Shaping an antibody interface on a Pseudomonas SH3 domain-containing protein

The target is an SH3 domain-containing protein from Pseudomonas: MYLRASLLCLWLFSGVSQAAVSVNCSALAEKLSGTVPEFHPSVQGKVIGTGRLHFHEAPDEACANKKIFVIPGDSLTVYSSLEDESWLEVNFIAKDGEDYTGWVKADRVEIGKPYGAPPEDADDEAPVEDAQ

The starting binder is an antibody Fv: VH: EVKLHQSGAELVNPGASVKISCKAPGYTFGITPFEWVKQRPGHGLEWIGEIDPRKDETNYNEKFKDKATFTADTSSNTAYMQLSSLTSDDSAVYYCAKYYLLYWGQGTTVTVSS VL: DIELTQSPSSMYASLGERVTITCKASQDVSIYLNWFQQKPGKSPKTLIYHASNLMDGVPSRFSGSGSGQDYSLIISSLEFEDMGIYYCLQDDKLPNTFGGGTKLELK

This is the structural model for those sequences.
């Protein structure tokens, strides 16, 4: 195949001069909106592992929100999962009643029972957002 | 909306083993355990146990601990239950379920010939 | 093991009638009590999860209530399609256990 002559026309000048591939987190989040399978009903989740679990605007490592995180033992509501189960879309309700929605790595969440009203006599501590 | 698909009916000899499959959608495969349930006329429904593919953990009902063995295959989104040393008491419809028994497969009829 | 006792074991009811089926647990199951329907030759279909939550696509004539050890499934106005066997199940403590069923037949 004589495609080697075409390399001169390519200049692929884009390949070397381009910055590292960046993720447009807003565009990724918008693309996924309404297309990712939702759990019906949603399920409870519990943060596991060690250290802070940051919320991401979209299910990509580059999309972390460094200001919004949860810690091991915090309770989450889990709405959705990517097809490969690598990321979960979750909600966290802070003690002040403010809620946060975002994506977290699935391996940091222990999946619990389907969401429902907690038992009246359950003395579970409310989830706490450790915002900075 | 979780759709579980089980393998087809089995006619087997006493003393043999059978392996039943249950395929789940990939987005739910590891999210909750796969549950297994036995149903016989006159004996109601019995929970056999569960396998959690994410934790690689199993929980067996003590009644079935020497009868059933669970495995799972992440690459095919499929869980398996093997029943061993079959007797006529093992003739039943076997269900897989997920989401803490909220979603059920179509059932697999196992008939142990006498 | 937690024993679930359903009442009645069978019943006849007329179209439009309000039907109540009860399930009593041998110990507190903390609202982790589900109801499902099974028609002959079919797999179970969940109606109610965690005592009172209606599954998507289940008609609003179905409702559930209860806490602790005592739970009820209610059909506010019986329809032809509601015939079948109704089971409760608890998923609070392993092993998960089932009620004996309530067969609902048209009068």
């Amino acid at each position: 195949m004589y495609l080697r002559a075409s390399l001169l026309c390519l200049w692929l000048f884009s390949g070397v001069s381009q910055a590292a591939v960046s993720v447009n987190c807003s565009a990724l989040a918008e693309k996924l909106s309404g297309t990712v399978p939702e759990f019906h009903p949603s399920v409870q989740g519990k943060v596991i592992g060690t250290g802070r679990l940051h919320f991401h605007e979209a299910p990509d490592e580059a999309c972390a929100n460094k200001k919004i995180f949860v810690i091991p033992g915090d309770s989450l509501t889990v709405y959705s999962s990517l097809e490969d189960e690598s990321w979960l879309e979750v909600n966290f309700i802070a003690k002040d009643g403010e809620d946060y929605t975002g994506w977290v790595k699935a391996d940091r969440v222990e999946i619990g029972k389907p969401y429902g009203a907690p038992p009246e006599d359950a003395d579970d501590e409310a989830p706490v957002e450790d915002a900075q | 909306e979780v759709k579980l698909h089980q393998s087809g009916a089995e006619l087997v000899n006493p003393g043999a083993s059978v392996k039943i499959s249950c395929k789940a959608p990939g987005y739910t495969f590891g999210i909750t355990p796969f549950e297994w349930v036995k149903q016989r006329p006159g004996h109601g429904l019995e929970w056999i146990g569960e396998i959690d593919p994410r934790k690689d953990e199993t929980n067996y009902n003590e009644k079935f601990k020497d009868k059933a063995t669970f495995t799972a295959d992440t690459s095919s989104n499929t869980a398996y239950m093997q029943l061993s040393s079959l007797t006529s008491d093992d003739s039943a419809v076997y269900y897989c379920a997920k989401y803490y028994l909220l979603y059920w497969g179509q059932g697999t009829t196992v008939t142990v010939s006498s | 093991d937690i024993e679930l006792t359903q009442s009645p074991s069978s019943m006849y009811a007329s179209l439009g009638e309000r039907v109540t089926i009860t399930c009593k647990a041998s110990q507190d199951v903390s609202i982790y009590l589900n109801w499902f329907q099974q028609k002959p030759g079919k797999s179970p279909k969940t109606l109610i999860y965690h005592a009172s939550n209606l599954m998507d696509g289940v008609p609003s004539r179905f409702s559930g209530s209860g806490s602790g050890q005592d739970y009820s499934l209610i059909i506010s106005s019986l329809e032809f399609e509601d015939m079948g066997i109704y089971y409760c199940l608890q998923d609070d403590k392993l092993p998960n256990t089932f009620g004996g069923g309530t067969k609902l037949e048209l009068k």

All structures and binding effects here are computed, not measured. Numbering runs sequentially along each chain; binder residues are marked VH or VL, and unmarked residues are the target's.

Initially, CDR-H1 lies against Pro37, Phe39 and Ile111 and hydrogen-bonds through its backbone to Glu83 and Glu85. CDR-H2 reaches Ala106, Val109 and Glu110, while CDR-H3 and VL share His40, Pro41 and the stretch from Gly112 to Tyr115. Each variant is compared with the reference, the best design so far.

1. VH Y100W, in CDR-H3, brings a predicted gain in complex formation. Tryptophan gives up tyrosine's hydrogen bond to the Gly112 backbone but still lies against Gly112, Lys113 and Pro114. Its broader ring may cover this stretch well enough to outweigh the lost bond. This variant becomes the reference.

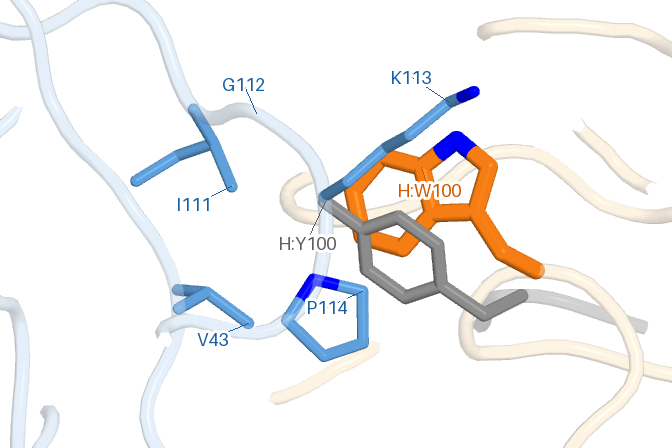
VH Y100W beside Gly112, Lys113 and Pro114, with the old side chain gray, the new one orange and target residues blue. The close-ups each come from a single predicted structure, whose polar contacts are dashed; the text follows the consensus of the predictions, so the two can differ.

2. The VH W100F change is predicted to hurt binding. Phenylalanine touches the same three residues, so the difference may lie in how much surface its smaller ring buries. VH Trp100 stays.

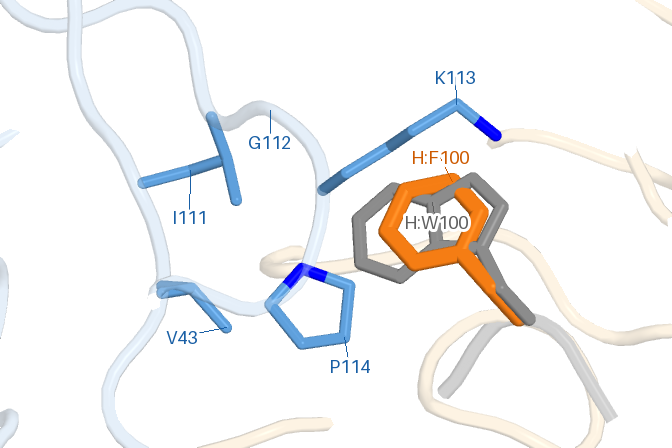
VH W100F near Gly112, Lys113 and Pro114.

3. For predicted binding, VH G30S together with VH W100S is detrimental. In CDR-H1, VH Ser30 keeps the backbone hydrogen bond to Glu85 and adds one from its hydroxyl. VH Ser100 reaches only Pro114, which VL Tyr49 no longer packs against. Losing the ring is a plausible cause, though the pair confounds the two effects. Neither is kept.

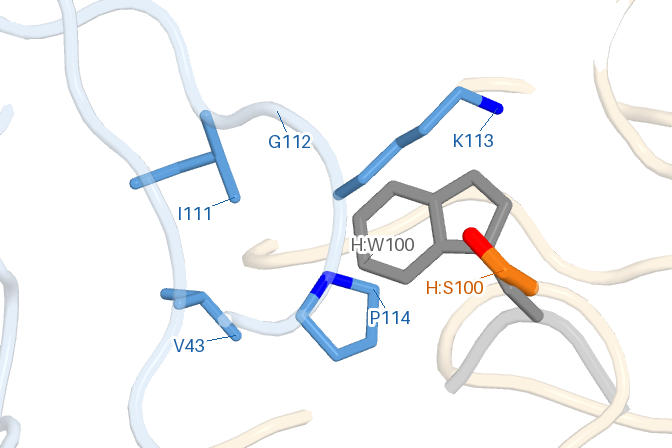
VH W100S with Gly112, Lys113 and Pro114.

4. The short version for VH K55R, in CDR-H2: likely much worse binding. Lysine rests against Glu110 and forms a salt bridge with it; with arginine, the complex cannot be modelled reliably. The charge is conserved, so the bulkier guanidinium group may fit poorly, but there are no contacts to confirm this. Lysine remains.

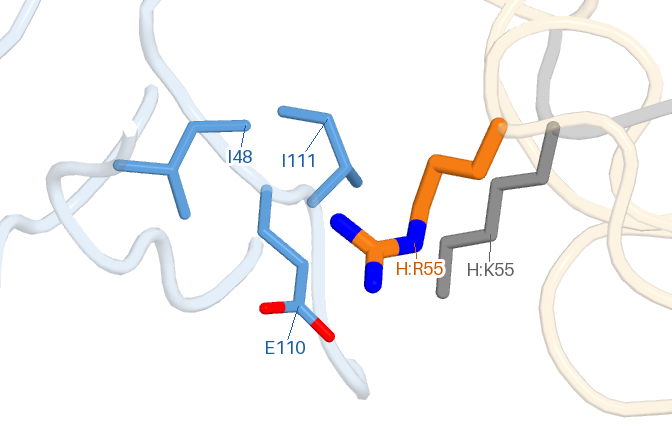
VH K55R near Glu110 and Ile111.

5. If VH Y27T were made in CDR-H1, predicted binding would be essentially untouched. Threonine keeps Pro37 but loses both the packing and the backbone hydrogen bond with Glu83, while VL Ile31 picks up Pro119. The ring appears dispensable, but the reference stands.

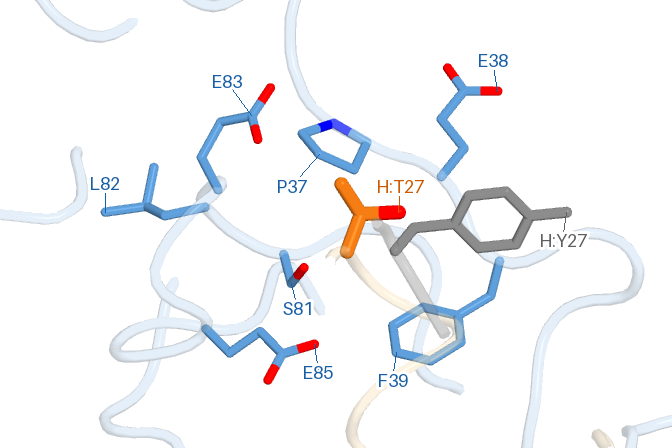
VH Y27T among Pro37, Phe39 and Glu83.

6. Set against the reference, VL H50Y in CDR-L2 has equivalent predicted binding. Histidine sits on Pro114, and tyrosine extends that contact to Lys113. Either ring seems adequate against the proline, and histidine is retained.

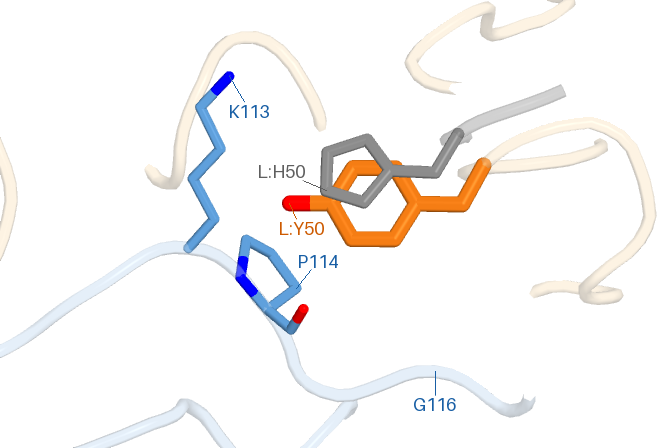
VL H50Y beside Lys113, Pro114 and Gly116.

7. VH F29Y makes no appreciable difference to predicted complex formation. Both versions of this CDR-H1 residue bond to Glu85 through the backbone, which probably leaves the added hydroxyl with little to do. It is not adopted.

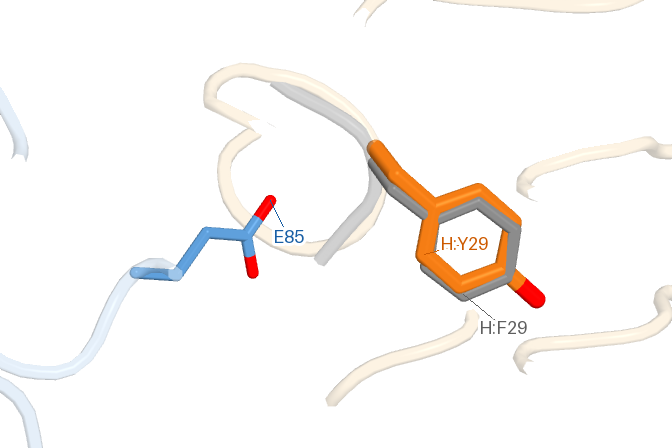
VH F29Y next to Glu85.

8. The VH G26I change is neutral for predicted binding. In CDR-H1, glycine only grazes Glu83 and Glu85, whereas isoleucine packs against Glu83. Contacts also appear elsewhere, with Ser81, Tyr115 and Gly116, yet bring no net benefit. The reference is unchanged.

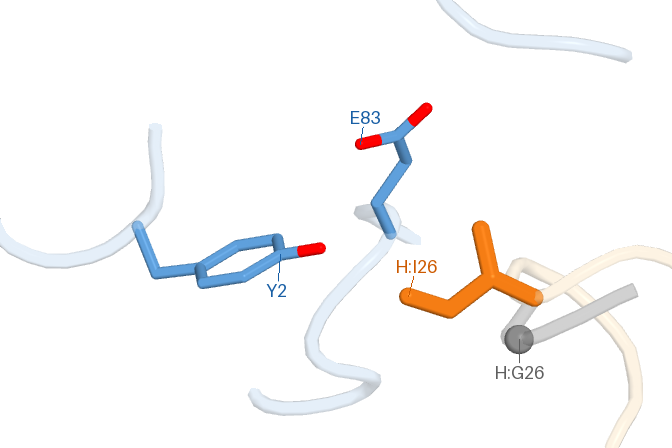
VH G26I with Tyr2 and Glu83.

9. As far as predicted binding goes, VH G30N with VH L102P is severely detrimental. In the reference, VH Gly30 bonds to Glu85 and VH Leu102, in CDR-H3, packs against Pro41 and Pro114; the variant yields no trustworthy arrangement. Proline removes a backbone NH and could distort the loop, but asparagine may also be responsible. Both are dropped.

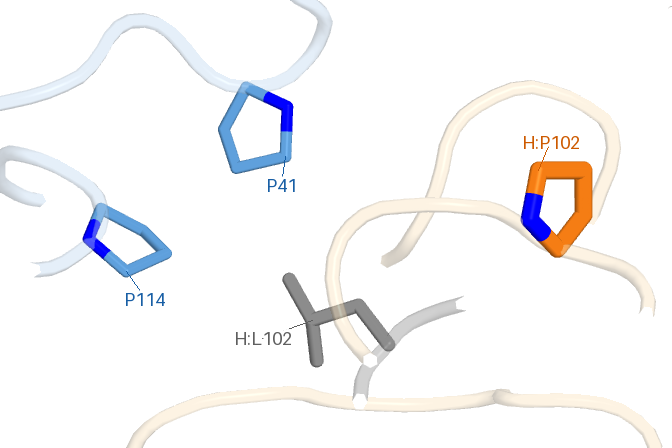
VH L102P, overlaid on the reference pose, near Pro41 and Pro114.

10. For VH T28L with VL Y32Q, the short version is likely better binding. In CDR-H1, threonine scarcely reaches Phe39 and Glu85, while leucine settles against Phe39, a natural hydrophobic partner. In CDR-L1, glutamine replaces tyrosine's packing on Lys113 with a hydrogen bond. VH Leu102 loses Pro114. Either substitution could supply the gain, and both enter the reference.

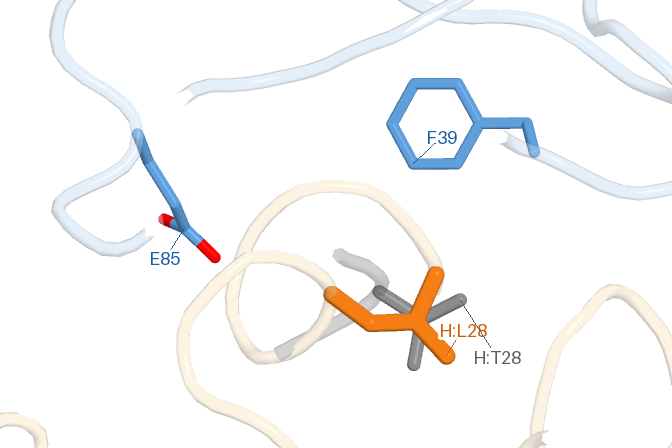
VH T28L beside Phe39 and Glu85.

11. Making VH Y99L in CDR-H3 would probably improve binding. Tyrosine touches Phe39, Pro41, Val43 and Pro114 and hydrogen-bonds to the Pro41 backbone; leucine keeps only Val43. VH Ile31 gains a backbone bond to Glu85, but VH Trp100 loses Pro114 and VL Gln32 loses its bond to Lys113. The contacts do not explain the gain, although a smaller side chain might ease crowding. Leucine is carried forward.

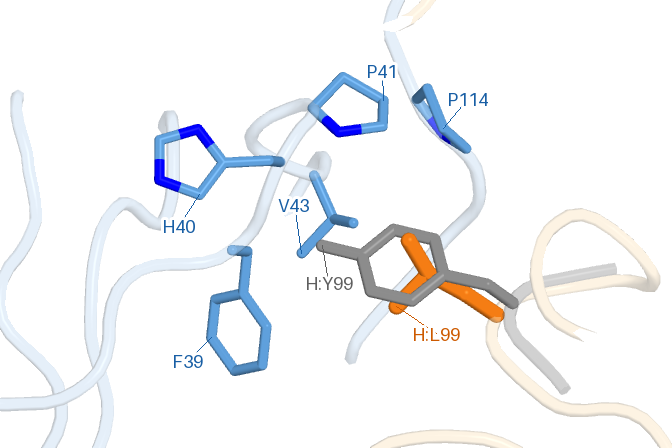
VH Y99L among Phe39, Pro41, Val43 and Pro114.

12. The VH Y27G variant is predicted to bind about as well as the reference. Glycine gives up packing against Pro37, Phe39, Ser81 and Glu83, but keeps the backbone bond to Glu83 and adds one to Glu85. Neighbouring backbone bonds reshuffle, suggesting that the loop can compensate. Tyrosine stays.

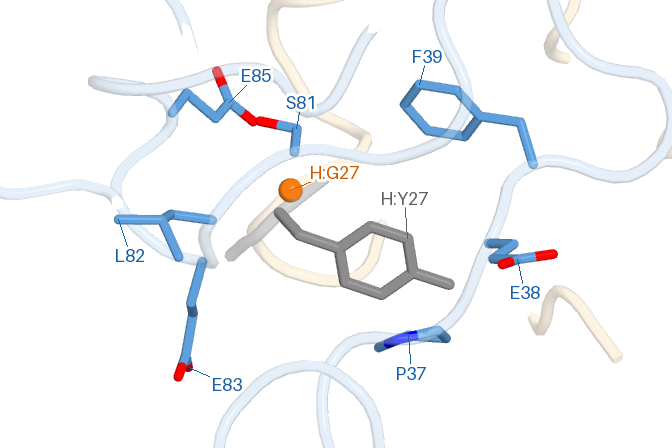
VH Y27G with Pro37, Phe39, Ser81, Glu83 and Glu85.

13. VH L99I leaves predicted complex formation about the same. Isoleucine touches Pro114 instead of Val43, suggesting that a medium aliphatic side chain matters more than its exact partner. Leucine is retained.

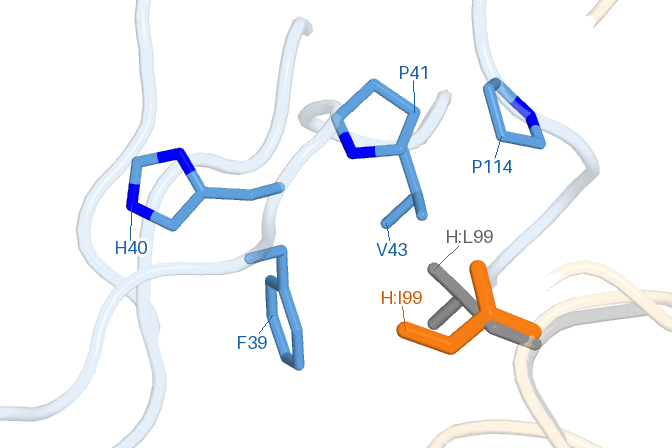
VH L99I near Val43 and Pro114.

14. Combining VH W100T with VL Q32F is expected to hurt binding. Threonine touches only Pro114, abandoning tryptophan's contacts with Ile111, Gly112 and Lys113. Phenylalanine packs against Lys113, which glutamine now merely brushes, and VH Ile31 loses its bond to Glu85. The result fits a need for a large ring at VH 100, without isolating it. Neither substitution is kept.

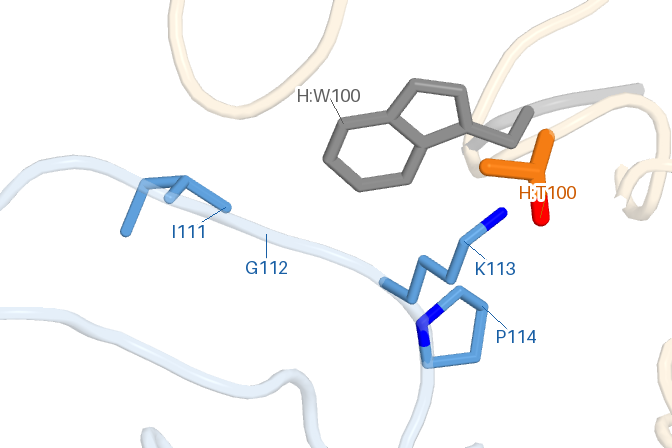
VH W100T with Ile111, Gly112, Lys113 and Pro114.

The best design overall is variant 11, carrying VH T28L, Y99L and Y100W and VL Y32Q: VH: EVKLHQSGAELVNPGASVKISCKAPGYLFGITPFEWVKQRPGHGLEWIGEIDPRKDETNYNEKFKDKATFTADTSSNTAYMQLSSLTSDDSAVYYCAKLWLLYWGQGTTVTVSS VL: DIELTQSPSSMYASLGERVTITCKASQDVSIQLNWFQQKPGKSPKTLIYHASNLMDGVPSRFSGSGSGQDYSLIISSLEFEDMGIYYCLQDDKLPNTFGGGTKLELK

It is predicted to bind far better than the starting design, with moderate confidence in the modelled interface.

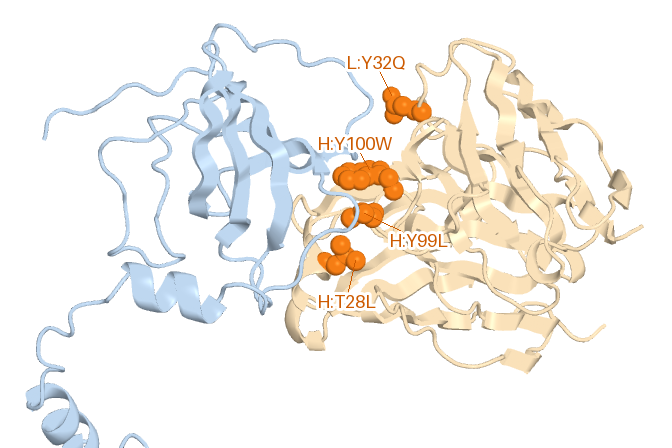
The final complex, with the target pale blue, the binder pale orange and side chains that differ from the start as orange spheres.

The predictions favor tryptophan at VH 100 over Ile111 to Lys113, leucine or isoleucine at VH 99, and lysine at VH 55 opposite Glu110. VH Leu28 against Phe39 and VL Gln32 near Lys113 are favored as a pair. CDR-H1 holds Glu83 and Glu85 mainly through its backbone, and VH 26, 27 and 29 tolerate the substitutions tried, as does VL 50.

Other contacts in the final model were never tested singly: VH Ile31 on Phe39 and Ile111, VH Arg54 bonding to the Ala106 and Val109 backbone, VH Leu102 and VL Tyr49 on Pro41, VH Tyr103 and VL Asp56 at His40, and VL Asp91 at Lys113. The predictions argue against smaller side chains at VH 100, arginine at VH 55, and VH Asn30 combined with VH Pro102.